# Fitting a minibinder to Arcobacter lysozyme

How can a small protein cover a surface where greasy side chains lie among charges of both signs? Burying nonpolar atoms is generally favorable, but polar groups that lose their water need new partners, and a charge that attracts one neighbor may repel the next. This site on a lysozyme from Arcobacter poses that problem for a 69-residue helical binder.

Target sequence: MNYEELEKSIKKSENISLKPYLCPKGHITIGWGRNLRLNGISKSEADLMLKNDILNIKLELEDKLPIFKKLDDIRQNVLLEMAFNMGVPKLLGFKNTIAFLKKNDFESASKEMLNSKWHREFIEYDMKDNKRGNSGLLRSEYLSKVMREGKY

Starting binder: SEEDRFRAGWKLVDDSLDRIEDAKTPAERRAAVREFRAAAEEFRRRFGGSKLASESLRALLDTLLKRYE

All structures and binding effects described here are computed, not measured. Each step changes the binder and compares it with the reference, the best design so far. Residues cited with numbers above 69 belong to the target.

## The loop and helix 3

Step 1. What does S54E do in the binder's loop?

Result: The variant comes out far behind in the prediction. S54 only grazes target D126, and with glutamate there the binder cannot be placed reliably. Repulsion between the two acids may contribute, as may the longer side chain.

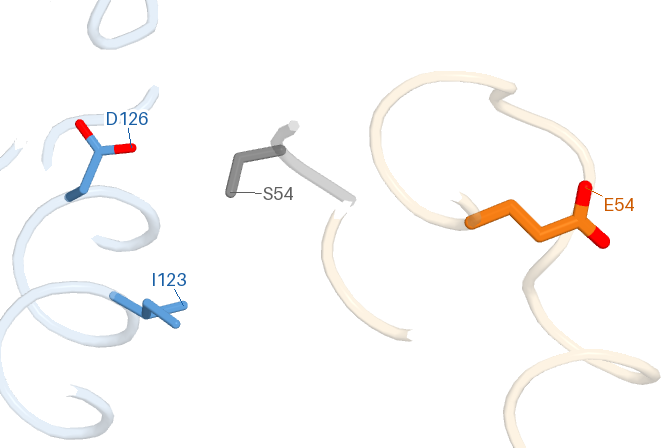
S54E overlaid on the reference pose near I123 and D126, with the old side chain gray, the new one orange and target residues blue. Dashes in these pictures mark polar contacts in a single prediction; some don't hold up in repeat predictions, and the text doesn't count them.

Step 2. How does R7H/L52F/L60Y, spanning helix 1, the loop and helix 3, compare?

Result: It is superior by the score and becomes the reference. Y60 lies against target H119, R120 and I123, as leucine did. F52 gains a light touch on target M127, while position 7 has no consistent partner before or after. The broad tyrosine ring may cover its patch more fully, but the three changes cannot be credited separately.

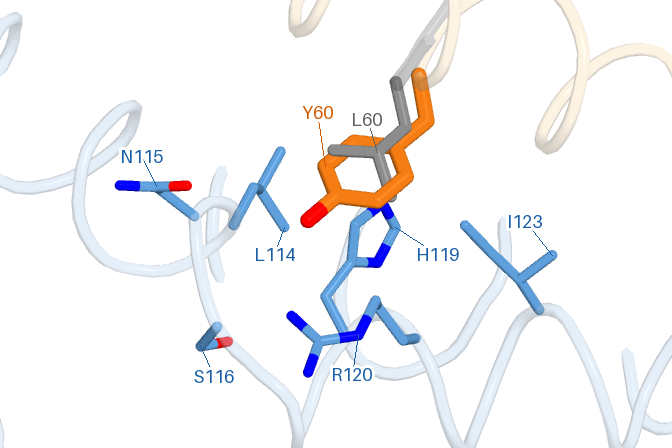
L60Y beside target H119, R120 and I123.

Step 3. What follows from G9L/F52G/Y60L?

Result: A much weaker binder is expected, and no dependable complex emerges. The variant gives up the rings at 52 and 60 and adds bulk at position 9 of helix 1, which had no regular target contact. The starting design docks with L60, so that reversal alone is unlikely to explain the loss.

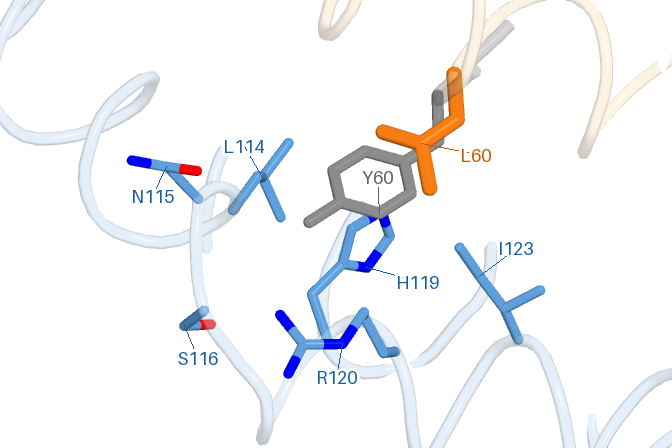
Y60L overlaid on the reference pose, with target H119, R120 and I123.

Step 4. How does R67P, near the end of helix 3, fare?

Result: It comes out behind in the prediction. R67 forms a salt bridge with target E112 and rests against N115, whereas the variant's placement is uncertain. Proline lacks arginine's charge and reach, and it may also disturb the helix because it has no backbone NH.

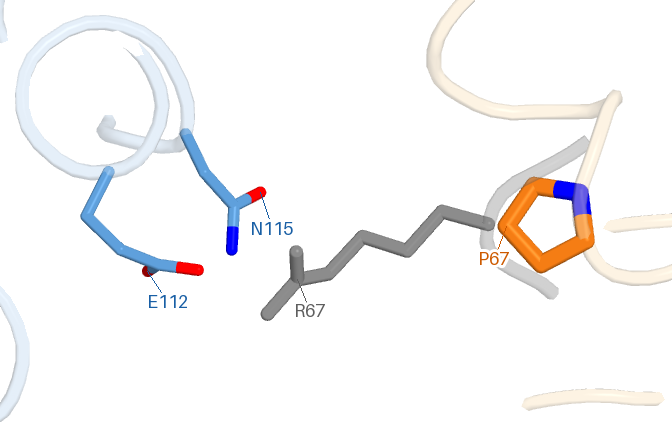
R67P overlaid on the reference pose, with target E112 and N115.

Step 5. What about K66R, one position earlier?

Result: The two designs are about level by the score, so the reference stays. Neither side chain holds a target contact, and the positive charge is preserved. A hydrogen bond appears between binder Y60 and the backbone of target L114, without evident benefit.

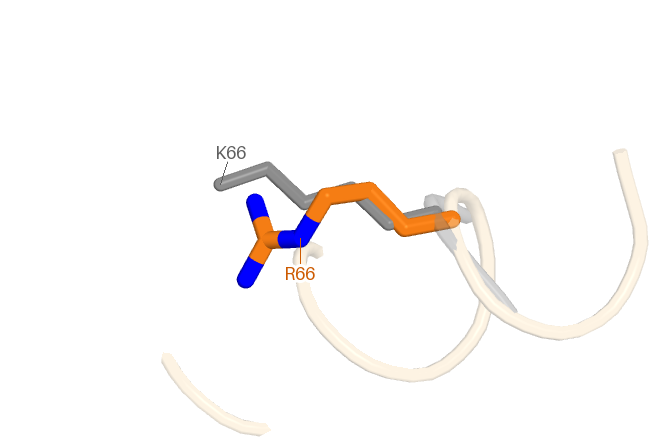
K66R, with no target residue near enough to draw.

Step 6. What does S54R do in the loop?

Result: It is inferior by the score. Where serine brushed target D126 and M127, arginine lies against D126 and forms a salt bridge with it, but also approaches the positive R132. Binder S56 trades its hydrogen bond to target E141 for one to D126, and Y60 gains one to the L114 backbone. Since long side chains of either charge lose here, position 54 probably suits something small and neutral.

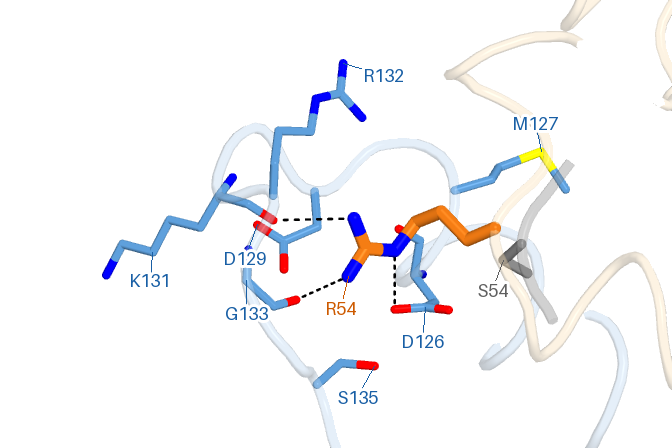
S54R among target D126, M127 and R132.

## The contact faces of helices 1 and 3

Step 7. How does D14N in helix 1 compare?

Result: The prediction is essentially a tie, and D14 stays. Aspartate forms salt bridges with target K117 and R120 but sits near the negative E124. Asparagine gives up both bridges and hydrogen-bonds to E124, so lost attraction and relieved repulsion may roughly cancel.

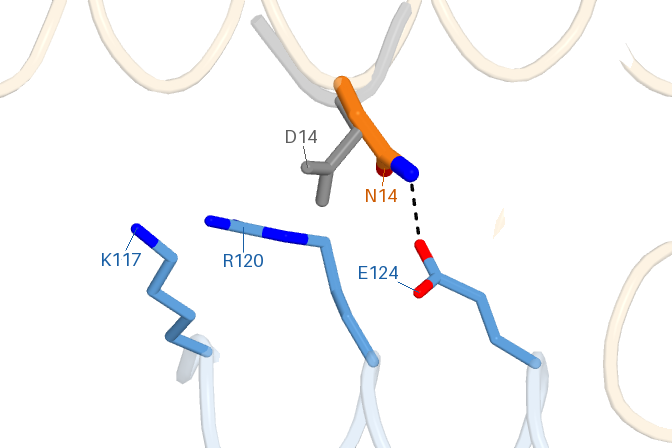
D14N with target K117, R120 and E124.

Step 8. What is the effect of A53F/L57Q/D62R, in the loop and helix 3?

Result: The variant is far inferior by the score and has no trustworthy binding arrangement. A53 and D62 had no lasting target contacts, while L57 nestled against target I123 and M127. Putting a polar amide on that greasy patch is a plausible cause, though it is not tested alone.

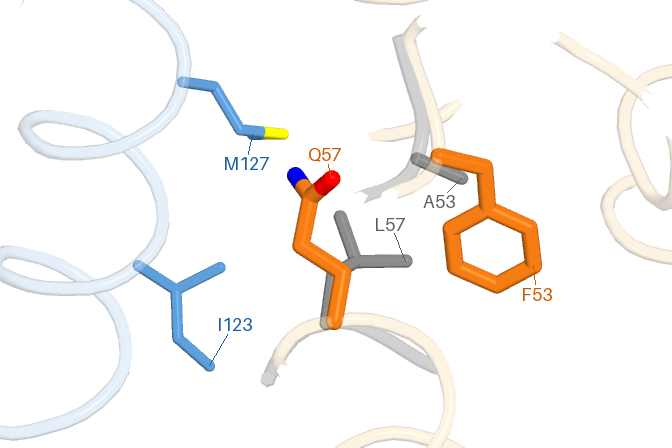
L57Q and A53F overlaid on the reference pose, with target I123 and M127.

Step 9. Where does R67H rank?

Result: It falls far behind in the prediction, with its docking unresolved. Histidine is shorter than arginine and mostly uncharged, so it probably cannot reproduce the contacts with target E112 and N115. Those contacts do not explain why it costs more than proline.

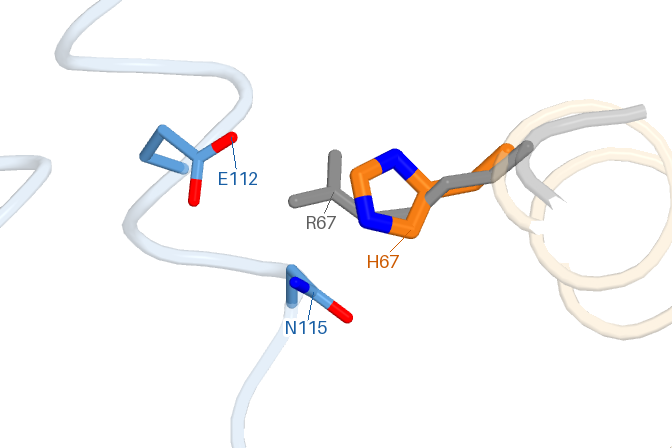
R67H overlaid on the reference pose, with target E112 and N115.

Step 10. What happens with L17F/F52D/Y60I?

Result: Much weaker binding is expected, and the complex cannot be modelled with confidence. In the reference, L17 of helix 1 and Y60 both lean on target R120, and F52 skims M127. Reshaping both R120 contacts while placing an acid near methionine could spoil the fit in several ways, which this step cannot separate.

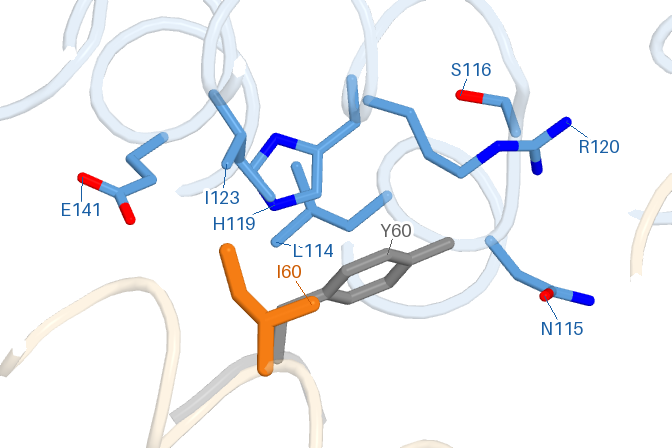
Y60I overlaid on the reference pose, with target H119, R120 and I123.

Step 11. How does W10L/D14K/F52R fare?

Result: It ends up far behind in the prediction, without a reliable placement. W10 in helix 1 lightly touched target E124 and M127, and F52 also reached M127. Both rings are gone, and position 14 now brings a positive charge toward its former partners, target K117 and R120. Lost packing and repulsion may both contribute.

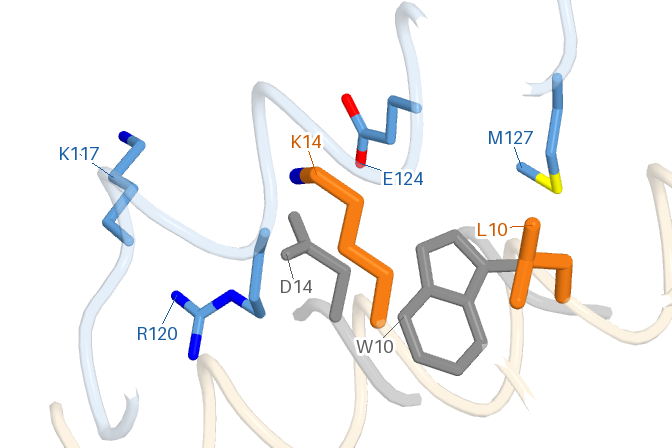
D14K and W10L with target K117, R120, E124 and M127.

## Helix 3 and the loop before it

Step 12. What does L64Q do in helix 3?

Result: It comes out far ahead in the prediction and becomes the reference. Leucine made only glancing contact with target N115, whereas glutamine hydrogen-bonds to it. Binder Y60 also gains a hydrogen bond to target R120. An amide can both donate and accept hydrogen bonds, which likely suits the target's asparagine better than a hydrocarbon does.

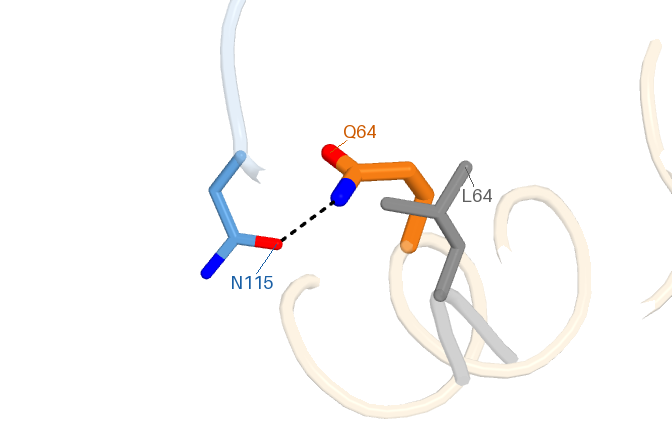
L64Q beside target N115.

Step 13. How does the loop change K51N compare?

Result: A weaker binder is expected. Neither residue contacts the target consistently, and binder D14 even regains a salt bridge with target K117. The contacts do not account for this outcome.

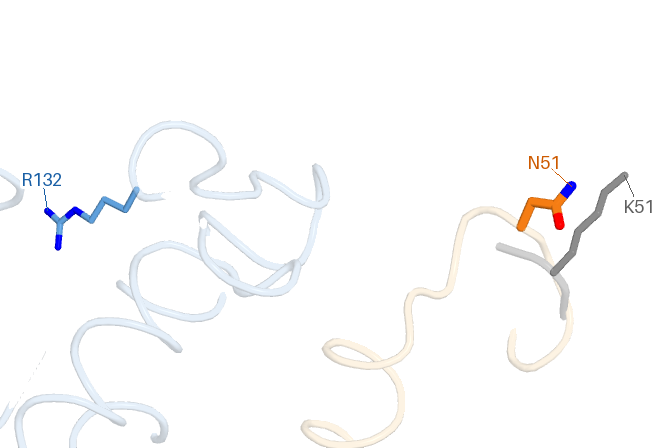
K51N near target R132.

Step 14. What follows from Y60S?

Result: The variant is inferior by the score. Tyrosine covered target H119, R120 and I123 and hydrogen-bonded to R120, while serine scarcely reaches I123. A salt bridge from binder D14 to target K117 does not make up the difference. This single change suggests that position 60 needs bulk and reach, which a hydroxyl on a short side chain cannot supply.

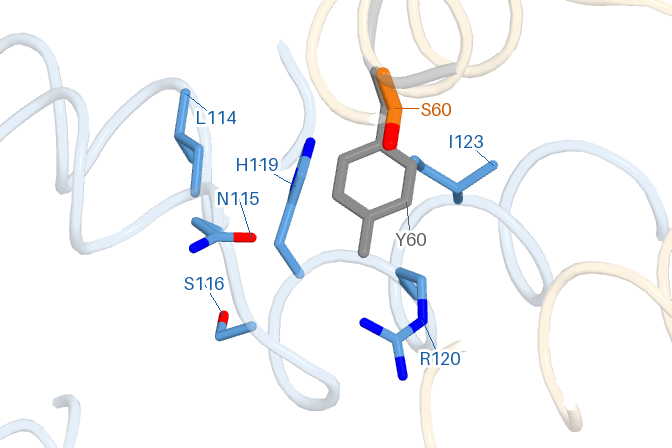
Y60S with target H119, R120 and I123.

## Helix 1 and the tip of helix 3

Step 15. What is the effect of E3Q/F6Y/R67K?

Result: It is far inferior by the score. In helix 1, Q3 brushes target M127 where E3 had no stable partner, and Y6 rests on M127 as F6 did. K67 hydrogen-bonds to target N115 but loses arginine's packing there and its salt bridge with E112. That loss fits the other replacements of R67, although the helix 1 changes may share responsibility.

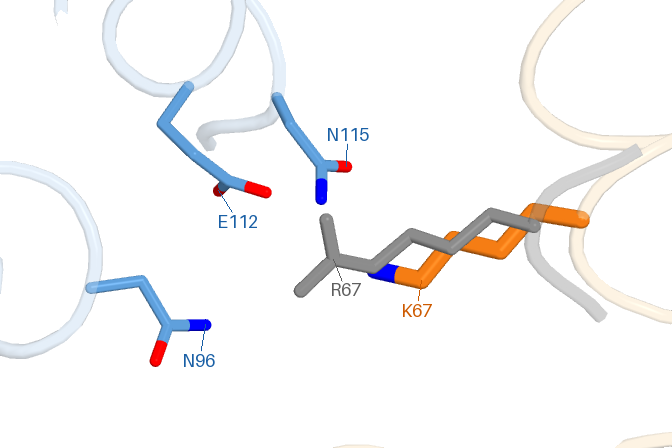
R67K with target N96, E112 and N115.

Step 16. What does W10G do?

Result: The variant is expected to be a much weaker binder, and its position on the target is uncertain. In this reference, W10 hydrogen-bonds to target E124 and lies against M127, so one indole serves a polar and a nonpolar neighbor. Glycine can do neither and may also loosen helix 1.

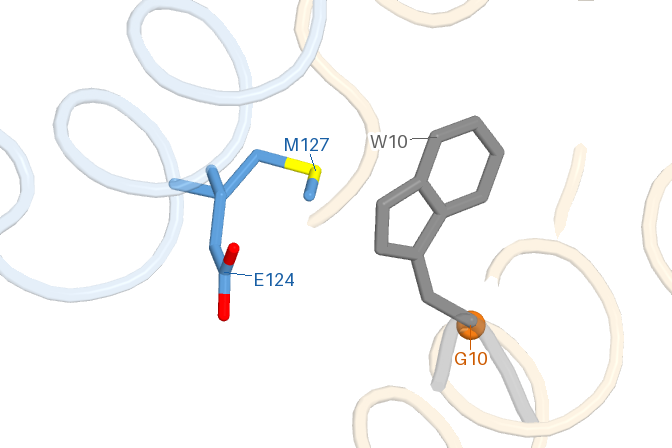
W10G beside target E124 and M127.

Step 17. Where does D14S rank?

Result: It comes out ahead in the prediction and becomes the reference. Aspartate formed a salt bridge with target R120 while sitting close to the like charge of E124, whereas serine hydrogen-bonds to both. Elsewhere, binder R67 exchanges its E112 salt bridge for a hydrogen bond to N115, and S56 loses its packing against L138. Engaging both charged neighbors may be serine's advantage over asparagine, which bonded only to E124, though in an earlier reference.

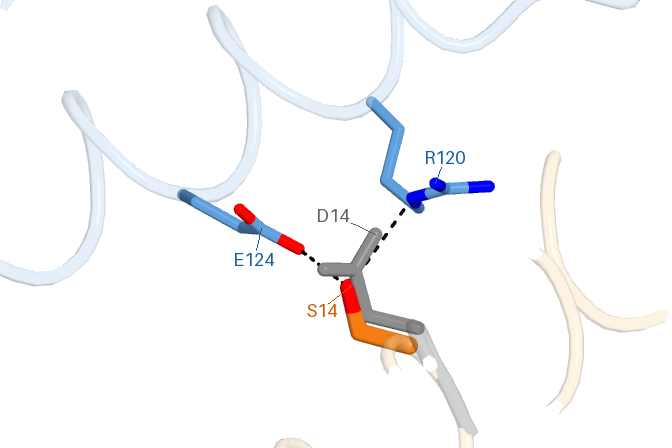
D14S with target R120 and E124.

## The whole interface

The best design overall carries R7H/D14S/L52F/L60Y/L64Q. It comes out far ahead of the start in the prediction, and its interface is modelled with confidence.

Final binder: SEEDRFHAGWKLVSDSLDRIEDAKTPAERRAAVREFRAAAEEFRRRFGGSKFASESLRAYLDTQLKRYE

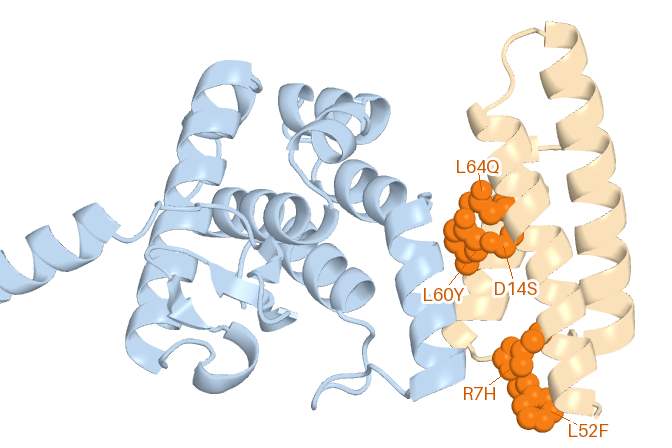
The final complex, with the target pale blue, the binder pale orange and side chains that differ from the start as orange spheres.

The predictions favor substantial nonpolar or aromatic side chains over target I123 and M127. Binder L57 touches both, F6, H7 and W10 gather around M127, and Y60 spans H119, R120 and I123. The rings at 10 and 60 also supply hydrogen bonds, and their value is supported by single changes.

Around this patch, the predictions favor well-matched polar groups: a small hydroxyl at 14 between target R120 and E124, and glutamine at 64 with arginine at 67 against target N115. In the final model, binder L17 rests on R120, D18 forms salt bridges with K117 and R120, and S56 hydrogen-bonds to R132 and E141, though none of these three is tested alone.

The predictions disfavor stripping the rings from 10 or 60, placing a long charged residue at 54, replacing R67, and putting asparagine at 51. A polar residue at 57 or a positive one at 14 is also suspect, on the evidence of combined changes only. On this surface of mixed charges, a potential salt bridge should be weighed against any like charge beside it.